A tyrosine set between two prolines, on a loop of the DUF4384 domain-containing protein from Planktothrix agardhii, marked the site for this nanobody. All structures and binding effects described here were computed, and would need experiments to confirm them.

Target sequence: MILITVTQNIFTRFNFKTLNSMTHPQLWNELKTKTTAKNKMGVVLAGNVGHLGMRHKTPNLYLDTVPINSDIWLKINLEQPGHLILLEREPSGVMCCICPSEYAPQFQVKPGETTLPQYPPSPYPVFTATEEGQEQMLAVITPDKPSLHWLEKSQQEALELDHQHLYELLTYVEGRSDSQVFYTEYQVVDVLKTV

Starting nanobody: QVQLVESGGGVVQPGRSLRLSCAASGFTFSGSLMGWYRQAPGKQRELVASIFEPANLTYYADSVKGRFTISRDNSKNTMYLQMNSLKPEDTAVYYCAKIINPLRRGAVAVWGQGTQVTVSS

Structure prediction before any mutation:
């Protein structure tokens, strides 16, 4: 009797405390564990129109490595319409919301391939890979508009994410059964040091 | 080092045209996102036009659409801004820029010393 009660109380406290006590990087990694599909998202060199001489549709091959200072597109493939929250973790560990943001203010997206930045309305048609090391991207897609207070602030400019932003997003994802989570990573490498 | 040298500025009457040139060196000019910024006295520097040639993408600020044309000649490492139907509000220092748009923090630019354009009667 007493042993069962103590075990249940300890188990309940650990489960509740797990998300609240996680660090900024641990919350990122926990969200990453929610990945629901592979190969739905990745980066390509901007201006890449596929294989030279291509006569049939082929799947785009996403890059594992990107030369530093390359201009890139981020590609995301949806089978169903949804609301996209796109997060980026740079090699330094800083995390930002890329969609919605000034680069992708429309986070309600149609099925098929979506390209970021959203040009238009973004005045910049590409991203530039500026920091050597590992880039990581997480996409959270939900059928309904997420009820997260910080999304409206993020539409004006790319929002740097803190612990509270990630905690709220992860709590939101864990409270649903209909979220999709995509993950991709790539290395930014310095193949040329002429300056 | 990245070097950008603007030329072609001057004093012109309203309704006239100017063509700005930007000689670029110290980086791979082809494939770079390039643009023109301007700064009027007491105002913030603003993006006027940009060009990303590998995808044939151009951008123009609303205030210059239909009047300005950005172009580039990769064989000469030179970018141009053709400015037609100039107005007094186009008076500014114009900067050629190599534009870097990281995944966060908005775009930044590396630019030259600028060239003055003055539109007055």
């Amino acid at each position: 009797m007493i042993l069962i009660t103590v075990t249940q109380n300890i188990f309940t406290r650990f489960n509740f405390k797990t998300l609240n006590s996680m660090t900024h990087p641990q919350l990122w990694n926990e969200l990453k564990t929610k990945t629901t599909a592979k190969n739905k998202m990745g980066v390509v060199l901007a201006g890449n129109v596929g294989h030279l001489g291509m006569r049939h549709k082929t799947p785009n091959l996403y890059l594992d490595t990107v030369p530093i200072n390359s201009d890139i597109w981020l590609k995301i493939n949806l089978e169903q319409p949804g609301h996209l929250i796109l997060l980026e973790r740079e090699p330094s560990g800083v995390m930002c919301c890329i969609c919605p943001s000034e680069y992708a203010p429309q986070f309600q997206v149609k099925p098929g391939e979506t390209t970021l930045p959203q040009y238009p309305p973004s005045p910049y048609p590409v991203f530039t890979a500026t920091e050597e090391g590992q880039e990581q991207m997480l996409a959270v897609i939900t059928p309904d508009k997420p009820s997260l207070h910080w999304l409206e602030k993020s539409q004006q400019e790319a929002l740097e994410l803190d612990h509270q932003h990630l905690y709220e997003l992860l709590t939101y994802v864990e409270g649903r059964s209909d979220s999709q989570v995509f993950y991709t990573e790539y290395q930014v490498v310095d193949v040329l040091k002429t300056v | 080092q990245v070097q950008l040298v603007e030329s072609g500025g001057g004093v012109v009457q309203p309704g006239r045209s100017l063509r700005l040139s930007c000689a670029a060196s110290g980086f791979t000019f082809s494939g770079s996102l390039m643009g023109w910024y301007r700064q009027a006295p007491g105002k913030q520097r603003e993006l006027v036009a940009s060009i990303f040639e590998p995808a044939n993408l151009t951008y123009y600020a609303d205030s210059v659409k239909g009047r300005f044309t950005i172009s580039r000649d990769n064989s000469k490492n030179t970018m141009y801004l053709q400015m037609n139907s100039l107005k007094p509000e186009d008076t500014a220092v114009y900067y050629c820029a190599k534009i870097i748009n990281p995944l966060r923090r908005g775009a930044v630019a590396v630019w030259g010393q600028g060239t003055q354009v003055t539109v007055s009667s």

Numbering ran sequentially along each chain, without an antibody scheme. That tyrosine, target Y124, lay against framework L47 and CDR3 residues I99 and A107 of the binder. CDR1 and CDR2 covered more of the same loop, while CDR3 reached across the adjoining strands. Each mutant was built on and compared with the working design, the best sequence up to that point.

The first change was T58W, at a CDR2 residue whose backbone hydrogen-bonded to target Y119. In this mutant, predicted binding was about as strong as in the starting design, which was retained. Tryptophan made the same bond, presumably because a backbone contact asks little of the side chain.

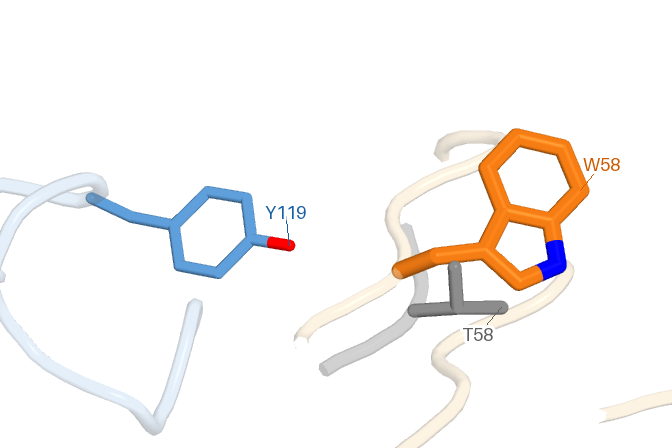
T58W beside target Y119, with the old side chain in gray, the new one in orange and the target in blue. The close-ups each come from a single predicted structure, whose polar contacts are dashed; some don't hold up in repeat predictions, and the text doesn't count them.

F52M and R104L came together. In CDR2, F52 had rested on target A46, P125 and V126; in CDR3, R104 had touched target C96 and formed salt bridges with E90 and E131. Per the model, the pair probably lowered affinity greatly. No reliable pose emerged. Losing either the aromatic packing or the charge pairing could have been responsible.

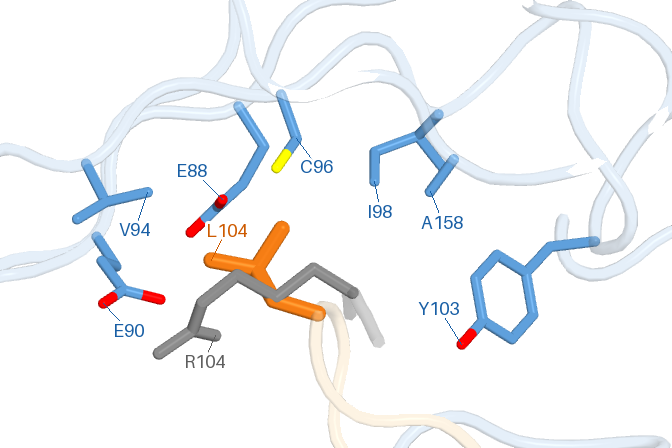
R104L among target residues including E88, E90 and C96.

The next mutant combined L57Y, at a CDR2 leucine lying against target Y119 and P125, with P102W, at a CDR3 proline touching target T130. Predicted affinity fell far below that of the working design. The binder could not be placed with confidence, perhaps because one or both larger rings lacked room.

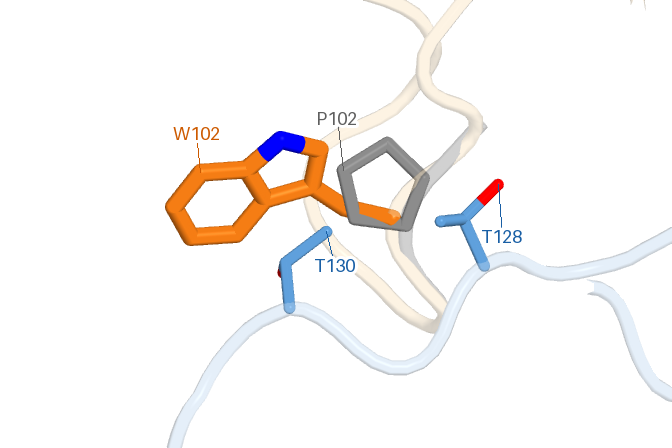
P102W beside target T128 and T130.

P102T alone replaced the same proline next to target T130. The mutant was predicted to bind about as strongly as the working design and was not adopted. The T130 contact gave way to a backbone hydrogen bond with target Y103. Binder L33 reached target Y124, while binder N101 lost a bond to target T128, so gains and losses may have cancelled.

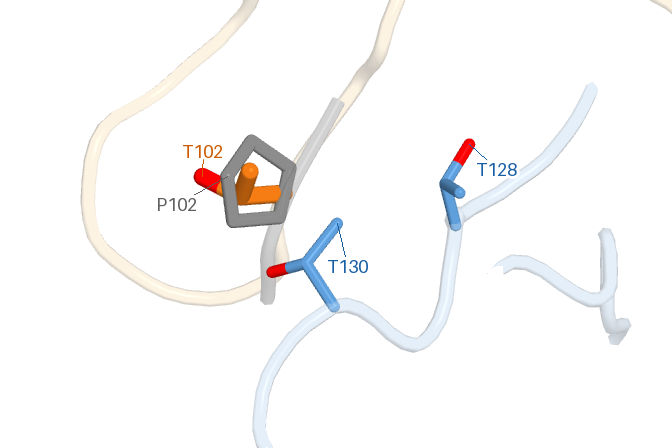
P102T beside target T128 and T130.

N101D altered a CDR3 asparagine that sat against target Y103 and Y124, bonded through its side chain to the target V126 backbone, and paired its own backbone with target T128. The model indicated a probable large loss of affinity and gave no dependable pose. Aspartate has nearly the same shape but cannot donate the side-chain hydrogen bond, and its charge was probably costly among aromatic rings.

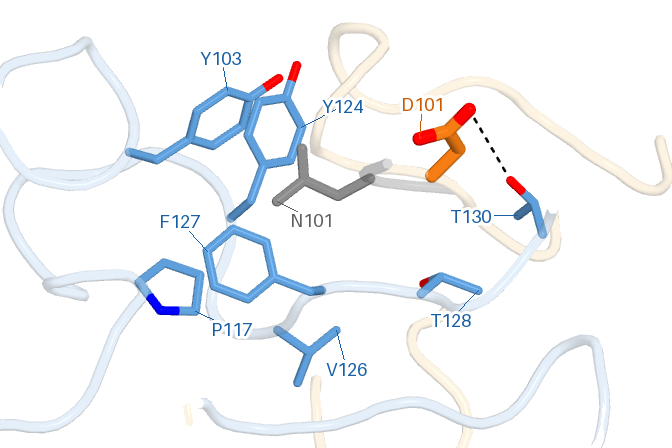
N101D with target Y103, Y124, V126, T128 and their neighbours.

F52I and Y59W changed two CDR2 aromatics, the first on target A46, P125 and V126 and the second on target P123. Relative to the working design, computed affinity decreased sharply. The binding geometry was uncertain. Branched isoleucine may have replaced a flat ring poorly, or tryptophan may have been too large.

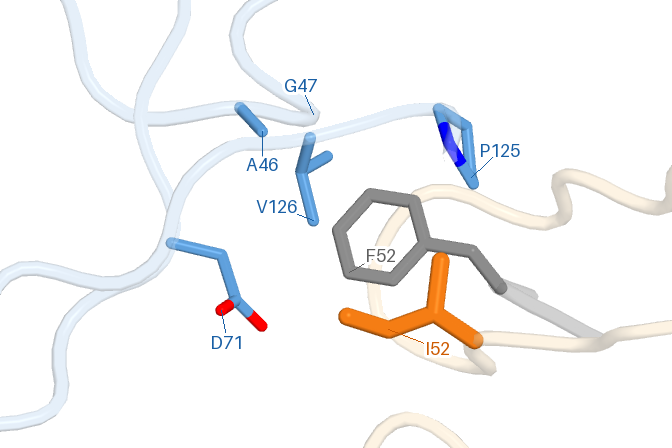
F52I near target A46, G47, D71, P125 and V126.

L57H and L103T replaced the leucine on target Y119 and P125 and the CDR3 leucine on target E88, F127 and M137. In this mutant, predicted binding was far weaker than in the working design, with no trustworthy pose. Both changes made nonpolar contact residues more polar, which plausibly cost hydrophobic packing.

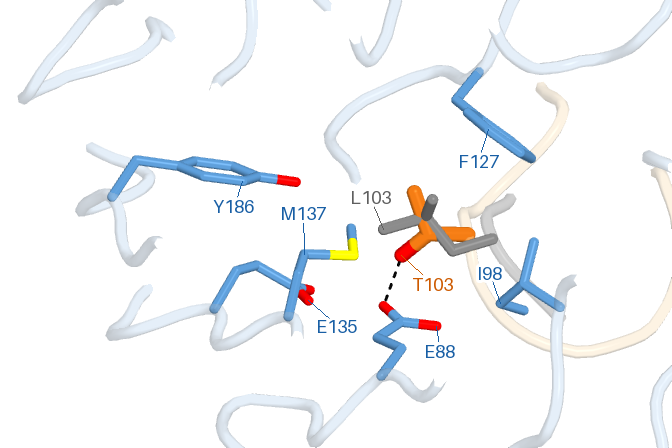
L103T among target residues including E88, F127 and M137.

N101Y returned to the asparagine beside target Y103, Y124 and V126. According to the model, it probably lowered affinity. Tyrosine kept the backbone bonds to target T128 and reached target P117 and F127, but the hydrogen bond to V126 disappeared, as did binder L33's contact with that valine. The ring may have been too bulky, even though it touched more of the target.

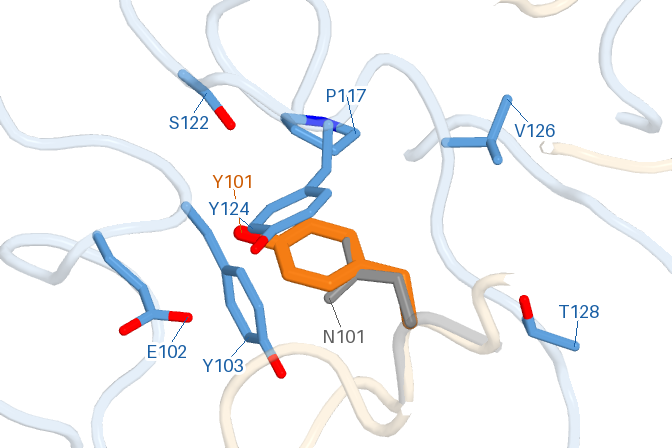
N101Y with target Y103, P117, Y124, V126 and nearby residues.

I100Q replaced a CDR3 isoleucine that leaned on target T128. Predicted affinity increased, and this mutant became the working design. Glutamine still met T128, extended to target T130 and hydrogen-bonded to target N69. Elsewhere, binder L33 and Y37 engaged target Y124, and the binder P102 backbone bonded to target Y103. An amide seemed to suit this polar patch better than a hydrocarbon did.

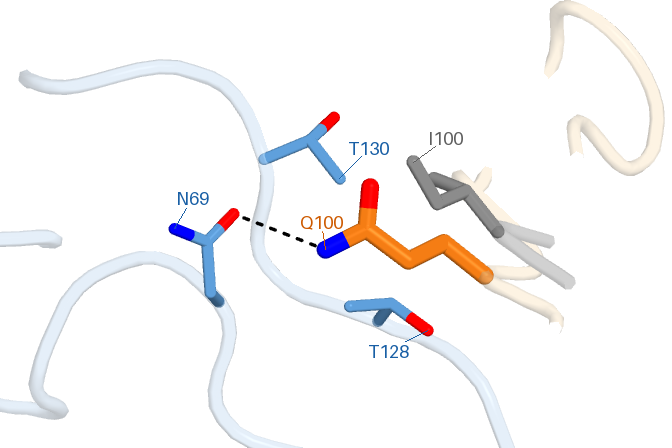
I100Q beside target N69, T128 and T130.

With Q100 in place, I99F enlarged the neighbouring isoleucine, which contacted target Y124. The mutant's modelled binding was much weaker than the working design's. Phenylalanine left Y124 and only grazed target D71 and T128, and binder Y37 and L47 lost Y124 too. The larger ring apparently disrupted the whole cluster around that tyrosine.

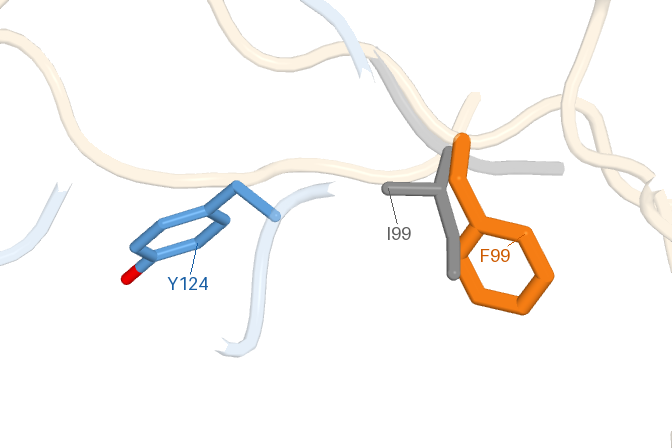
I99F beside target Y124.

L33I, T58N and L103I were tried together. L33, in CDR1, had lain on target Y124 and P125, T58 had bonded to target Y119, and L103 had occupied the patch around target F127. Per the model, affinity probably dropped steeply. Without a credible pose, contacts could not explain this, although isoleucine branches nearer the backbone than leucine and need not fit the same space.

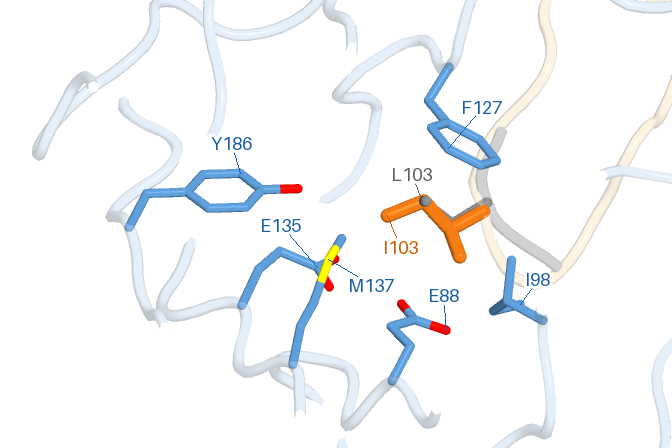
L103I among target residues including E88, F127 and M137.

Y59L was paired with R105G. Y59 had contacted target Y119 and P123, with a backbone bond to the former, while R105 in CDR3 only brushed target Y103. Computed affinity rose, and both changes entered the working design. Neither new residue held a steady contact. Binder F52 and P54 gained target W73 and binder V2 gained target N69, while binder L33 and Y37 lost contacts on the Y124 loop. Glycine's flexibility may have let the binder resettle, but neither change was isolated.

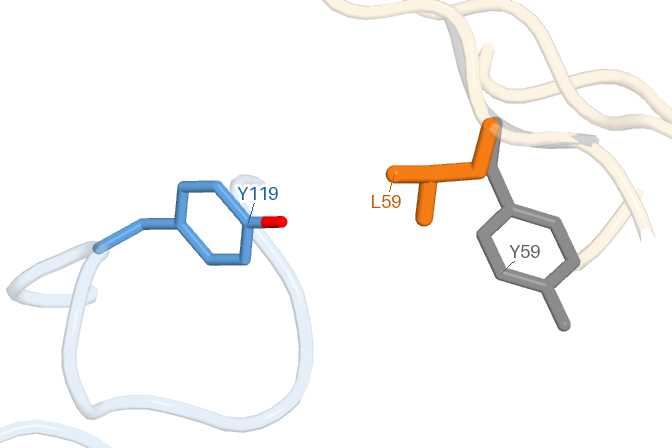
Y59L near target Y119, with the old binder laid onto the new pose.

G31P replaced a CDR1 glycine that scarcely reached target A46 and D71. In this mutant, predicted binding was weaker than in the working design. Proline settled on target L45 and A46, but binder P54 left target W73 and binder K98 lost a hydrogen bond to the target N69 backbone. A stiffer CDR1 may have shifted the neighbouring loops.

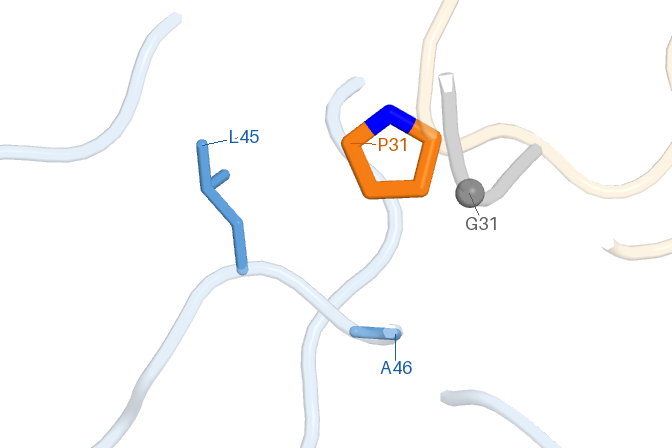
G31P beside target L45 and A46.

F52Y added a hydroxyl to the ring lying on target A46, W73, P125 and V126. The model suggested that this lowered affinity. The ring traded W73 for target D71, and binder P54 also lost W73, although binder L33 and Y37 regained target Y124. Accommodating the hydroxyl possibly cost more packing than it restored.

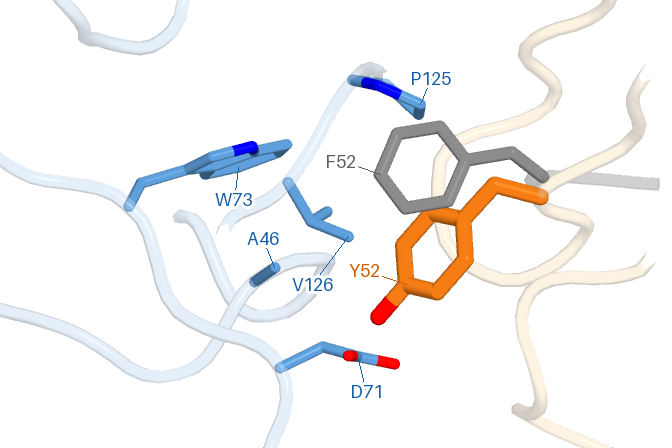
F52Y with target A46, D71, W73, P125 and V126.

S32N, N101L and A107E followed. S32 in CDR1 had skimmed target D71, N101 had hydrogen-bonded to target Y103, V126 and T128, and A107 had rested on target Y124. Against the working design, predicted affinity decreased greatly. N32 remained peripheral, L101 nestled against target Y103, Y124 and F127, and E107 hydrogen-bonded to Y124. Binder V2, P54 and K98 lost contacts. A carboxylate beside the aromatic cluster may have been expensive to strip of water, though the three effects could not be separated.

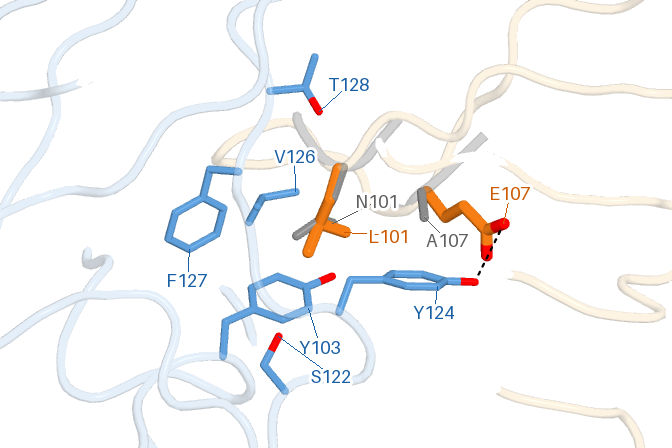
N101L and A107E with target residues including Y103, Y124 and F127.

Another mutant combined L59Y, N101L and A107V. L59 had no steady partner, N101 held its bonds to target Y103, V126 and T128, and A107 touched target Y124. Binding was predicted to be stronger, and all three changes passed into the working design. Y59 again covered target Y119 and P123. L101 met target Y103, Y124 and F127 while keeping the backbone bonds to T128, and binder V107, Y37 and L47 all engaged Y124. Together, the changes probably enclosed that tyrosine in a better-fitting, largely nonpolar surface.

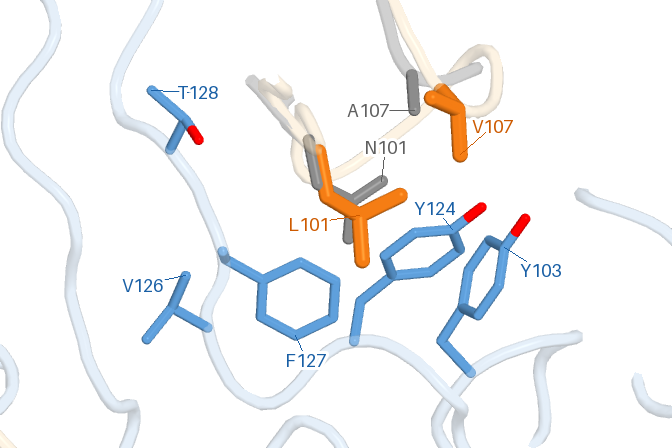
N101L and A107V with target residues including Y103, Y124 and F127.

L101N then reverted only the leucine among target Y103, Y124 and F127. Per the model, this probably lowered affinity, so leucine stayed. Asparagine recovered its bond to the target V126 backbone but lacked the F127 contact. This comparison isolated position 101 and suggested that, in this background, nonpolar packing was worth more than the hydrogen bond.

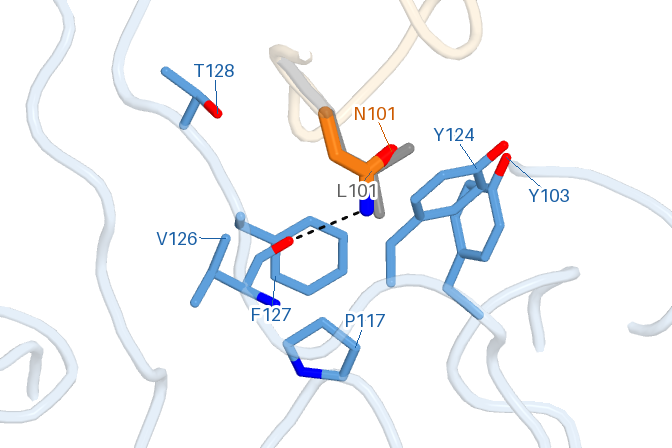
L101N with target Y103, Y124, V126, F127 and their neighbours.

G31E, F52Y and P102T were made together. G31 had lain at the fringe of target D71, F52 on target A46, D71, P125 and V126, and P102 on target T130. Predicted affinity was roughly maintained, and the working design was kept. Y52 added a hydrogen bond to D71, while E31 and T102 made only glancing contacts. Binder L103 gained packing, but binder L33 lost target V126 and L101 lost a bond to target T128, possibly an even trade.

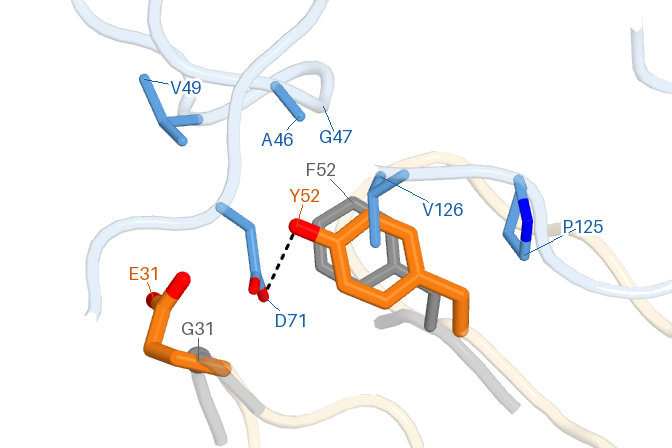
F52Y and G31E with target residues including A46, D71, P125 and V126.

The best design overall therefore carried I100Q, N101L, R105G and A107V. It was predicted to bind far better than the starting nanobody, and its interface was modelled with confidence.

Final nanobody: QVQLVESGGGVVQPGRSLRLSCAASGFTFSGSLMGWYRQAPGKQRELVASIFEPANLTYYADSVKGRFTISRDNSKNTMYLQMNSLKPEDTAVYYCAKIQLPLRGGVVAVWGQGTQVTVSS

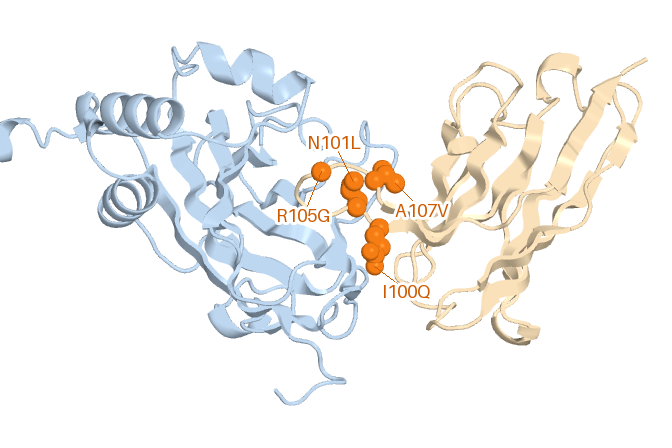
The final complex, with the target in pale blue, the binder in pale orange and side chains that differ from the start as orange spheres.

The predictions favored a binder that surrounded target Y124 with aliphatic side chains of moderate size, namely L47, I99, L101 and V107, supported by a hydrogen bond from Y37. Position 101 did best as leucine, with its backbone paired to target T128, and position 100 as a polar glutamine reaching target N69. Binder L33, F52, L57 and Y59 covered the rest of the target loop, while L103 lay on target F127 and R104 paired with target E90. Apart from F52, these six were changed only in combinations, so their individual needs remained less certain, as did the value of glycine at 105. Binder positions 58 and 102 tolerated tryptophan and threonine respectively, without gain.

The predictions disfavored aromatic bulk at binder positions 99 and 101, negative charge at 101 and possibly 107, proline at 31, and tyrosine at 52 as a lone change. On the whole, they favored snug nonpolar packing against the target's aromatic rings, with polar groups placed where the target offered a partner.